Client: A tyrosine sits in a loop of my target, a YdhG-like domain-containing protein from Chloroflexota, and my 63-residue minibinder is modelled against it.

The target sequence is: MAKTNFQSIDDYIAACPEESRAYLEQIRKLIQSLAPDAKEKISYQIAAFELNGRNLIHFAGWKRHVSLYPIPAGNEAFERQISKYAAGKGTLKFPLDEPLPLKLIGRIIKLHVRENSKKTGMKPDRKNR

The starting binder is: SDEFTADEKERIYRAVKNADESEKERADEREFARAYKAGRSLNGLSADTKTVLEIFRDYVLDQ

Predicted starting complex, target first:
């Protein structure tokens, strides 16, 4: 529903279900910590961060869960860690009746940061492209 | 592809038609809409458009 054209992540979170708000703030803070150059935005009507001119990660609050989009590529151990949270090939859902697995979410964010860097996260691009 | 059921694709299509979003986001939604209307596989869609589908699936199913 596009009725409320959110202007900021603050506005988005305030409109989310009350139980999701603290969870969304935890995710937001973790992204800020692990990707300090990323910018907050609203994308596809939900909270997102942009890094290097590209979307980094989207996150949302729903009635009974919070979610992250998309799922980054990772090794077999990572795939096992996320398997109970995966919904489809691009959604991770975290239920509101248990604490967020912040160590795992941090790993998810780091994988996205690496992929967002030009061509596999090789050394910082000297041309900044 | 089998990432989305036919029902999910139809419901996502209806949800995205009237999104009031940026020009970039509308372009992603149109990429999906064109593929859906043509009966084409969604496997070739851009990563951003696939993310749209994931987000809107939650939107329609959590209702």
């Amino acid at each position: 529903m596009a009725k409320t054209n959110f202007q900021s992540i603050d506005d988005y979170i305030a409109a989310c279900p009350e139980e999701s708000r603290a969870y969304l703030e935890q995710i937001r803070k973790l992204i800020q910590s692990l990707a300090p150059d990323a910018k907050e935005k609203i994308s596809y009507q939900i909270a997102a961060f942009e890094l290097n001119g590209r979307n980094l990660i989207h996150f949302a609050g729903w009635k009974r869960h919070v979610s992250l989009y998309p799922i980054p590529a990772g090794n077999e151990a990572f795939e096992r860690q996320i398997s109970k949270y995966a919904a489809g090939k691009g959604t991770l859902k975290f239920p509101l009746d248990e604490p967020l697995p912040l160590k795992l979410i941090g790993r998810i964010i780091k994988l996205h940061v690496r992929e967002n860097s030009k061509k596999t996260g090789m050394k910082p691009d000297r041309k900044n492209r | 592809s089998d990432e989305f059921t036919a029902d999910e694709k139809e419901r996502i299509y209806r949800a995205v038609k009237n999104a009031d979003e940026s020009e970039k986001e509308r372009a992603d939604e149109r990429e999906f809409a064109r593929a859906y209307k043509a009966g084409r596989s969604l496997n070739g869609l851009s990563a951003d458009t696939k993310t749209v589908l994931e987000i809107f699936r939650d939107y329609v199913l959590d209702q």

How do they meet?

Consultant: That tyrosine is the target's Y44. Binder helix 2 hydrogen-bonds to it, while helix 3 runs past it and across the target's H58, Y69 and W62. All the structures and outcomes here come from computation, with no experimental test behind them. Each step is compared with the template, meaning the best design so far.

Client: What does Y59I do in binder helix 3?

Consultant: It brings a large predicted loss. The binder's Y59 rests against the target's M1 and W62 and hydrogen-bonds to the M1 backbone. With isoleucine, the binder cannot be placed reliably. A shorter side chain with no ring or hydroxyl may be unable to span that space.

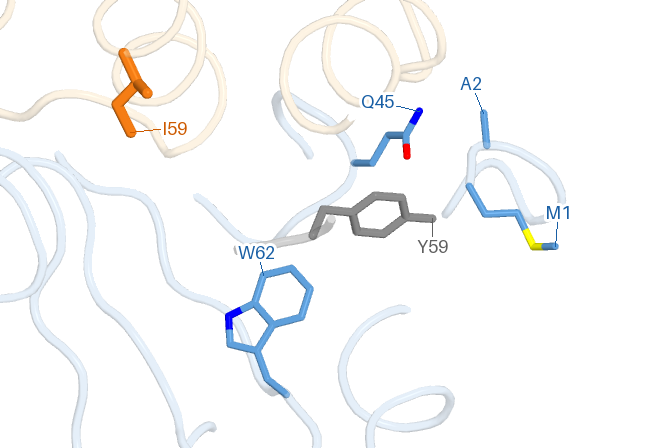
Y59I is shown with the old side chain in gray, the new one in orange, and target residues M1, A2, Q45 and W62 in blue. These views use one predicted model apiece and draw its polar contacts as dashes; a bond that most other predictions lack is treated as absent in the text.

Client: What about I55R with R57V, in the same helix?

Consultant: The pair is computed to be strongly unfavorable. The binder's I55 nestles among the target's Y44, I46, H58 and Y69, whereas R57 only grazes the target. No dependable pose emerges. Putting a charge in that largely nonpolar pocket is the likelier problem, though the edits are not separated.

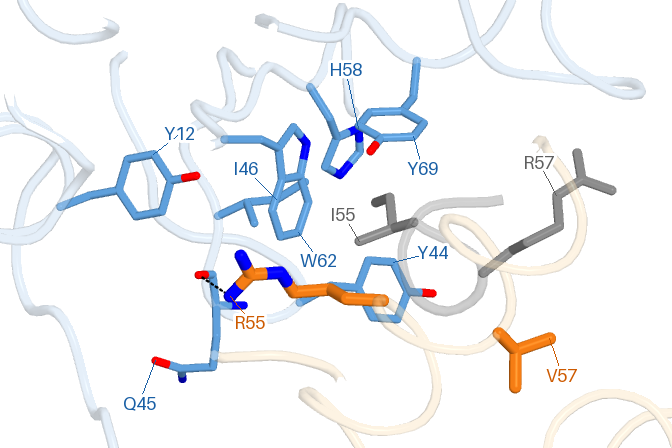
I55R and R57V are shown with target residues including Y44, I46, H58 and Y69.

Client: And E3K, in the binder's opening loop?

Consultant: The predicted effect is negative. E3 forms a salt bridge with the target's K89, while lysine finds no lasting partner, plausibly because like charges repel. Hydrogen bonds from the binder's E54 to target G90 and from its Q63 to target K63 also disappear.

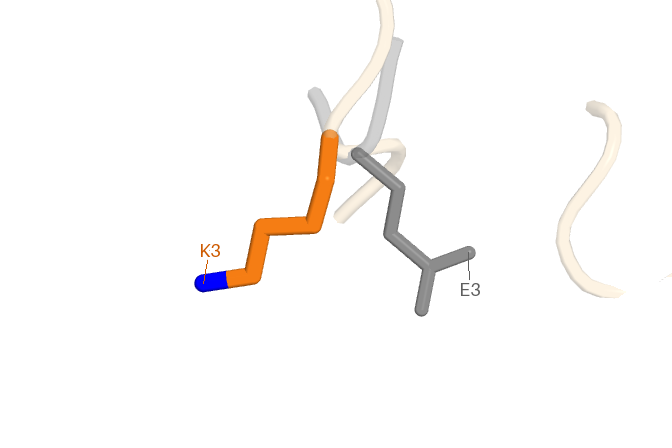
The E3K edit is shown on the binder.

Client: How do E29R and D62L fare together?

Consultant: They give a predicted loss. E29, in helix 2, only brushes the target's Y44, and arginine makes no steady contact. In the binder's tail, leucine keeps D62's contact with target W62 and reaches H65, but cannot replace its hydrogen bond to the target's K63 backbone. The salt bridge from binder D58 to target K93 goes too. Either edit could be responsible.

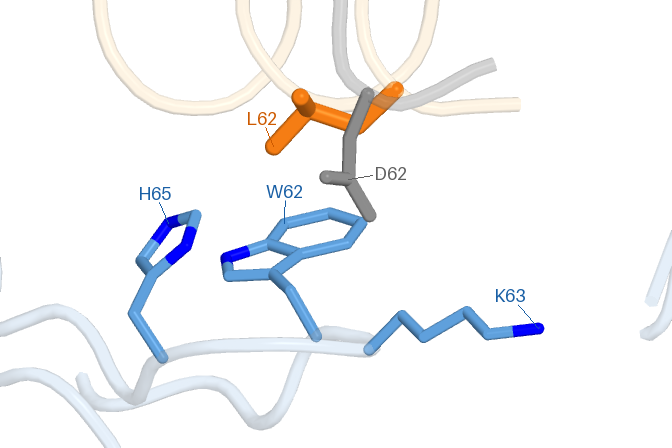
D62L is shown beside target residues W62, K63 and H65.

Client: What happens with V52Y in helix 3?

Consultant: The prediction is essentially unchanged, so the template keeps valine. Both side chains lie against the target's Y44. The binder's D48 backbone gains a hydrogen bond to that tyrosine, while its Q63 loses one to target K63. Extra bulk alone seems to offer little here.

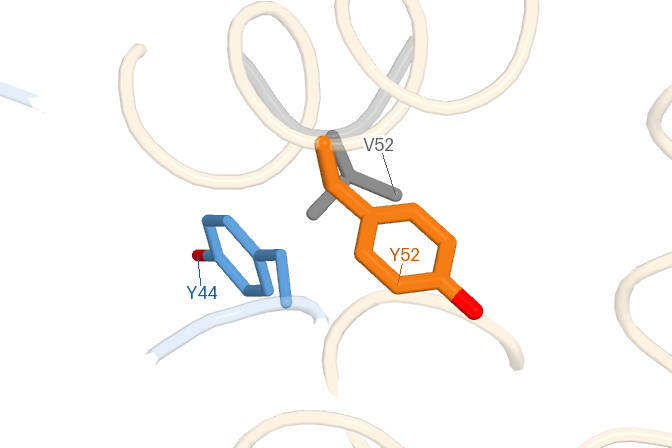
V52Y is shown next to the target's Y44.

Client: Suppose E3F is combined with D58H?

Consultant: The predicted loss is large. The binder's E3 pairs with target K89, and its D58, in helix 3, touches the target's W62, hydrogen-bonds to Y69 and forms a salt bridge with K93. The variant has no trustworthy pose. Removing both acids from beside target lysines may explain this, but their shares are unknown.

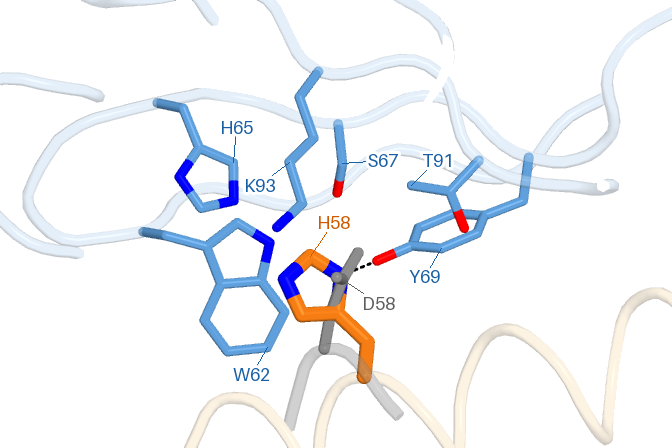
D58H is shown among target residues W62, H65, S67, Y69, T91 and K93.

Client: What does I55N do by itself?

Consultant: Its predicted effect is strongly negative, and the complex no longer takes a clear arrangement. Asparagine is close to isoleucine in size but polar. I infer that the pocket between the target's Y44, I46, H58 and Y69 offers an amide too little in return for shedding its water.

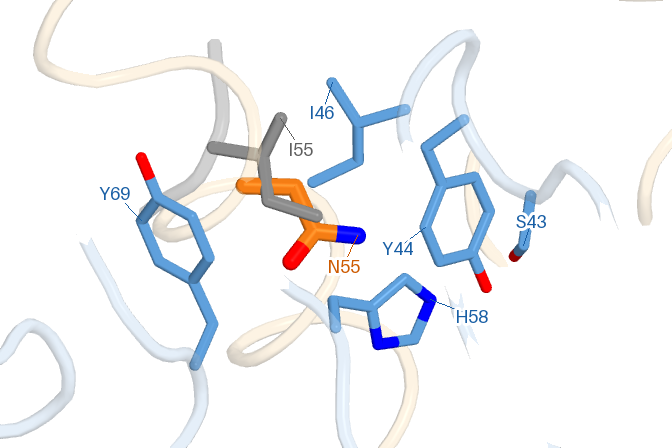
I55N is shown with target residues S43, Y44, I46, H58 and Y69.

Client: And T51F with F56R, both in helix 3?

Consultant: That combination is computed to be highly unfavorable. In the template, T51 lies against the target's H58 and F56 against its Y44; afterward, the binder's placement is uncertain. Phenylalanine may crowd the histidine, or arginine may be a poor substitute for an aromatic neighbor of the tyrosine.

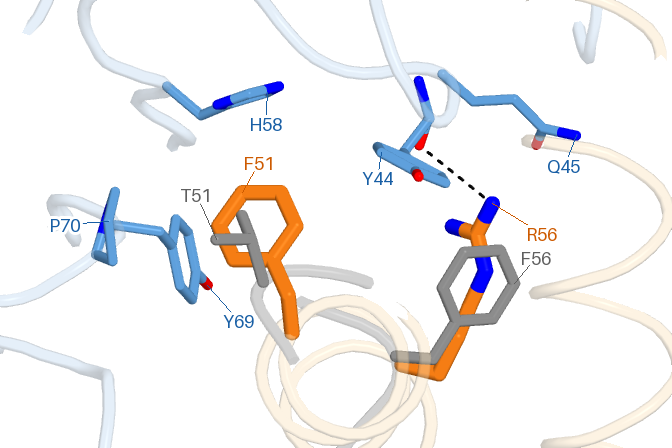
T51F and F56R are shown with target residues Y44, Q45, H58, Y69 and P70.

Client: How about A19S plus Y59D?

Consultant: This step is a predicted loss. Binder loop position 19 stays at the fringe of the interface. Aspartate at 59 gives up the target's M1, hydrogen-bonds to its W62, H65, S67 and Y69, and pairs with its K93. But the pose shifts, and the binder's E54 loses contacts with target Y69, G90 and T91. New polar bonds apparently need not make up for those they displace.

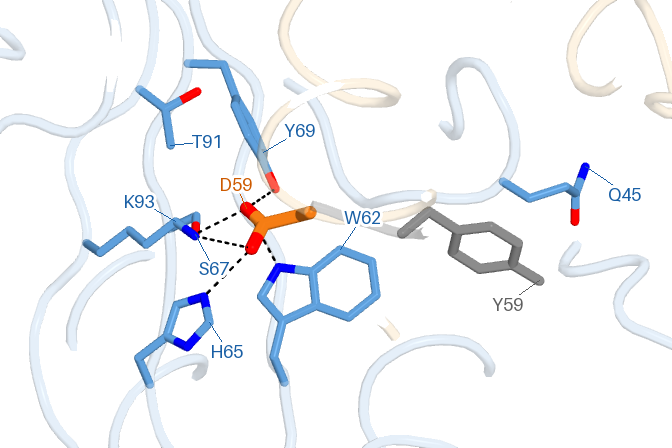
Y59D is shown with target residues including W62, H65, S67, Y69 and K93.

Client: What is the result of I55W?

Consultant: A large loss is predicted, with no credible pose to inspect. Tryptophan is hydrophobic but far bulkier than isoleucine, so the pocket beside the target's I46 and Y69 probably selects for shape as well as nonpolar character.

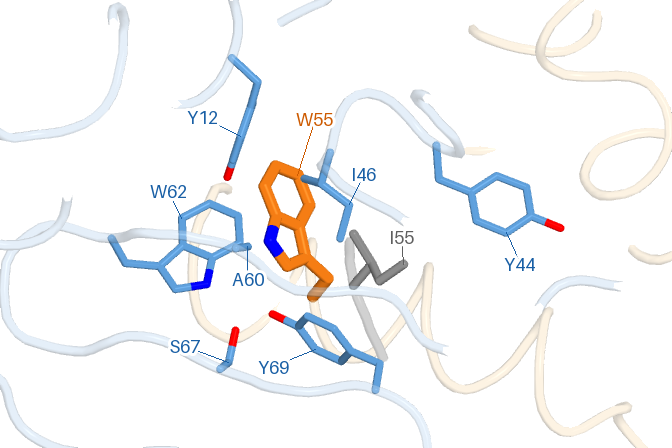
I55W is shown with target residues including Y44, I46, W62 and Y69.

Client: And F56D together with D58L?

Consultant: They are computed to be very unfavorable. The binder gives up both a ring against the target's Y44 and an acid bonded to its Y69 and K93, and the new contacts cannot be read reliably. Each edit seems to mismatch the local polarity, though neither is isolated.

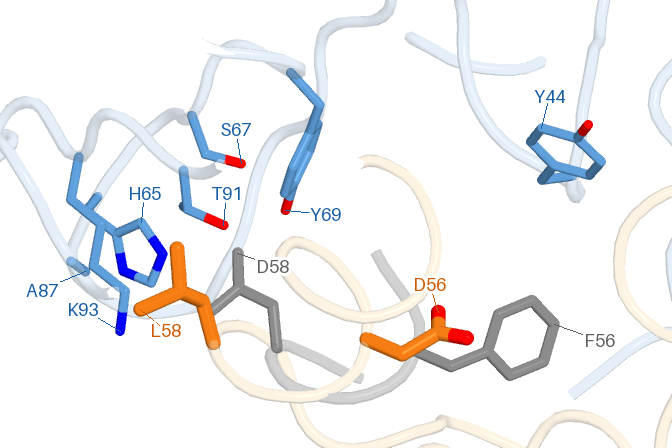
F56D and D58L are shown with target residues including Y44, S67, Y69 and K93.

Client: What does V52M do?

Consultant: It gives a large predicted gain and becomes the template. Like valine, methionine lies against the target's Y44. The binder's E3 gains a hydrogen bond to the target's K89 backbone and its D48 backbone gains one to Y44, while its Q63 loses one. The D48 bond also appears with V52Y, so it is unlikely to explain the gain alone. A flexible side chain may fit the ring better, but the contacts do not settle that.

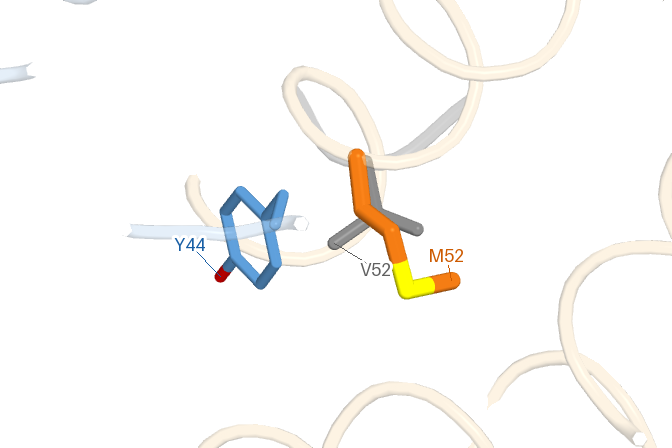
V52M is shown next to the target's Y44.

Client: How do N18Q in helix 1 and K24A in helix 2 compare with that?

Consultant: The predicted effect is neutral, and neither is kept. Glutamine just reaches the target's M1, alanine drops a glancing contact with its Y44, and the binder's E3 loses its hydrogen bond to target K89. Both edited positions look peripheral.

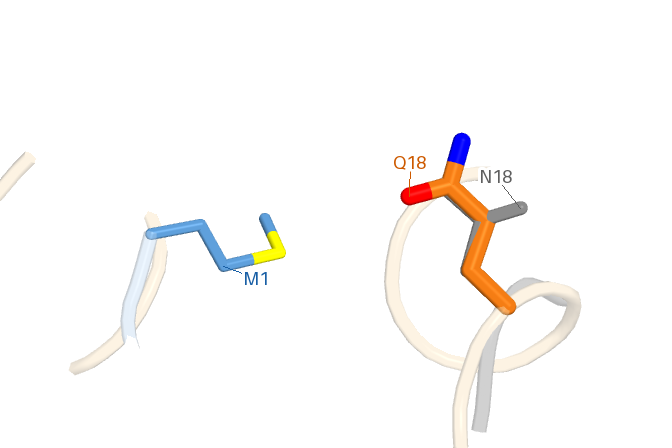
N18Q is shown near the target's M1.

Client: What about the loop edits E3G and D20N?

Consultant: Together they are computed to be favorable, and both enter the template. Glycine hardly meets the target's K89, but the binder's S1 backbone now hydrogen-bonds to it. Position 20 remains marginal, near target Q45, while the binder's A19 backbone bonds to Q45 and its E21 touches target N5. The loops may be settling differently, though neither edit can take the credit alone.

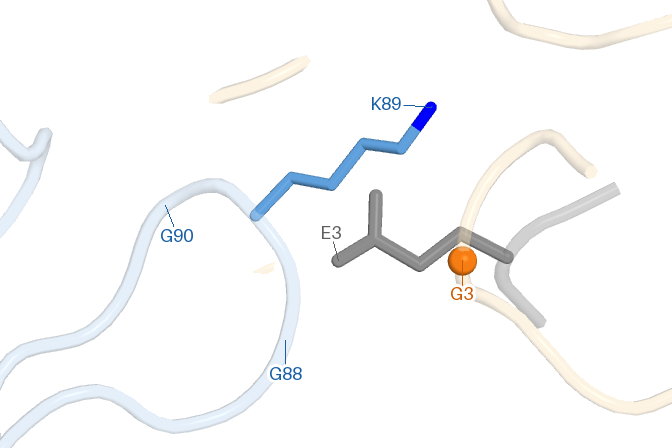
E3G is shown with target residues G88, K89 and G90.

Client: And E25D with A27K, in helix 2?

Consultant: The predicted effect is sharply negative. The binder's E25 hydrogen-bonds to the target's S43 and Y44 backbone, whereas aspartate merely skims Y44. The pose shifts, and the newly gained loop contacts vanish. Position 27 has no stable target contact either way, so I suspect the shorter acid: it has the same charge but less reach.

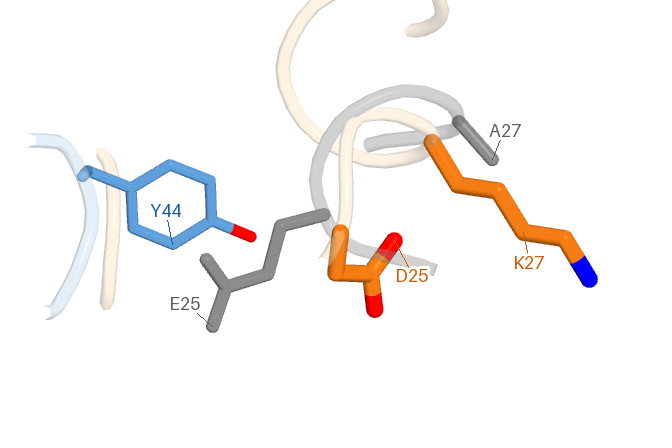
E25D and A27K are shown with the target's Y44.

Client: What comes of M52Q with I55M?

Consultant: They produce a large predicted loss and leave the pose unresolved. Glutamine puts a polar amide where methionine meets the target's Y44, and methionine replaces the branched isoleucine in the neighboring pocket. Either could spoil the fit, although every other replacement of binder I55 also accompanies a large loss.

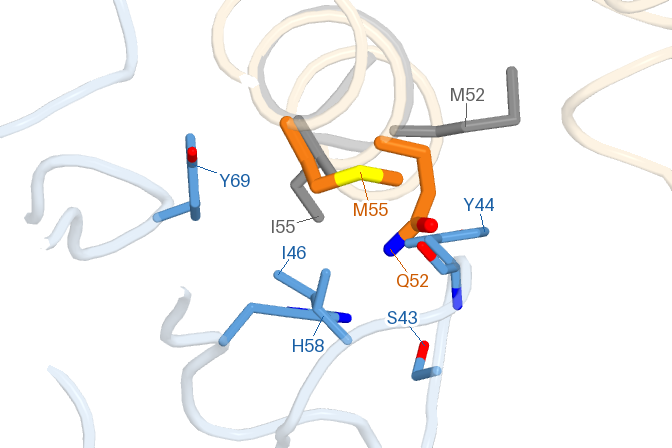
M52Q and I55M are shown with target residues S43, Y44, I46, H58 and Y69.

Client: How does E21L with D48N turn out?

Consultant: It is a predicted gain, and both edits are carried forward. In the binder's loop, E21 touches the target's N5, whereas leucine lies against Y44. In helix 3, position 48 keeps its backbone hydrogen bond to that tyrosine. The binder's N20 also takes over from A19 in bonding to target Q45. More nonpolar cover for Y44 is a plausible cause, but so is less negative charge nearby.

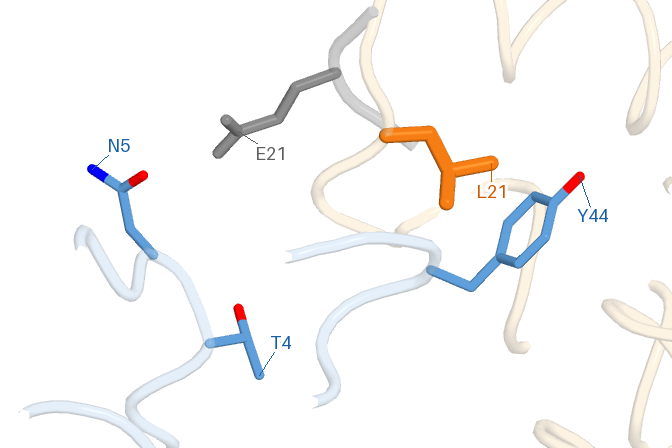
E21L is shown with target residues T4, N5 and Y44.

Client: And E25P with N48M?

Consultant: These are computed to be unfavorable. Methionine keeps the backbone bond and adds contact with the target's Y44, but proline loses E25's hydrogen bonds and may disturb helix 2. The binder's A19, N20 and E23 engage target K3, while its N20 leaves target Q45 and its L21 leaves Y44. This fits a need for glutamate at 25, without isolating it.

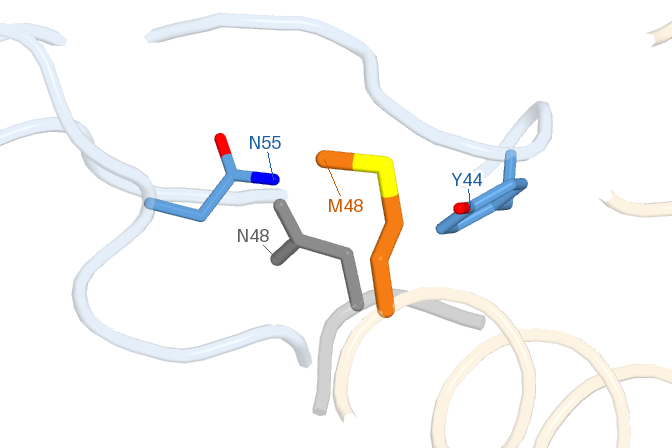
N48M is shown with target residues Y44 and N55.

Client: Which design ranks highest overall?

Consultant: The template carrying E3G, D20N, E21L, D48N and V52M does, with a large predicted gain over the start and a confidently modelled interface.

Its sequence is: SDGFTADEKERIYRAVKNANLSEKERADEREFARAYKAGRSLNGLSANTKTMLEIFRDYVLDQ

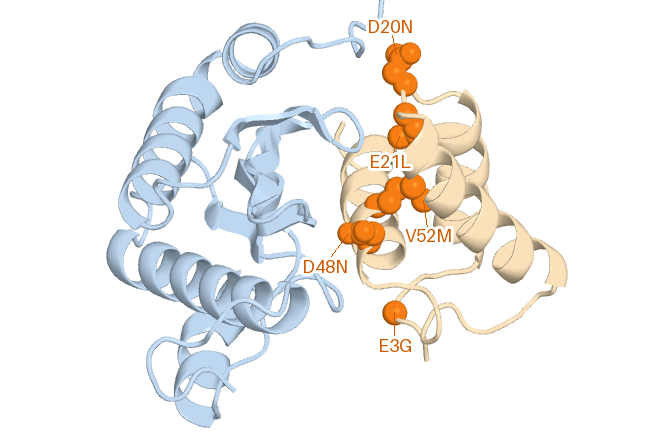
The whole final complex is shown with the target in pale blue, the binder in pale orange, and side chains that differ from the start as orange spheres.

Client: So what does this target want from a binder?

Consultant: The predictions favor surrounding the target's Y44 with nonpolar side chains, here the binder's L21, M52 and F56, with methionine at 52 the best-supported improvement. They favor isoleucine at binder position 55, in the adjoining pocket, and tyrosine at 59, which in the final model lies against the target's Q45, I46 and W62.

Around that core, they favor acids placed to reach their partners: binder E25 to target S43 and the Y44 backbone, E54 to target G90 and T91, D58 to target Y69 and K93, and D62 to the target's K63 backbone. That advice is less certain, since it rests on contacts and paired edits. Near the target's K89, a backbone hydrogen bond appears able to stand in for an acid.

On the binder, the predictions argue against lysine at 3, polar or oversized residues at 55, and losing the ring at 59. They also suggest keeping charge away from 56 and leaving the acid at 25 its full length. Added contacts appear to be a poor trade when they pull the binder away from its existing partners.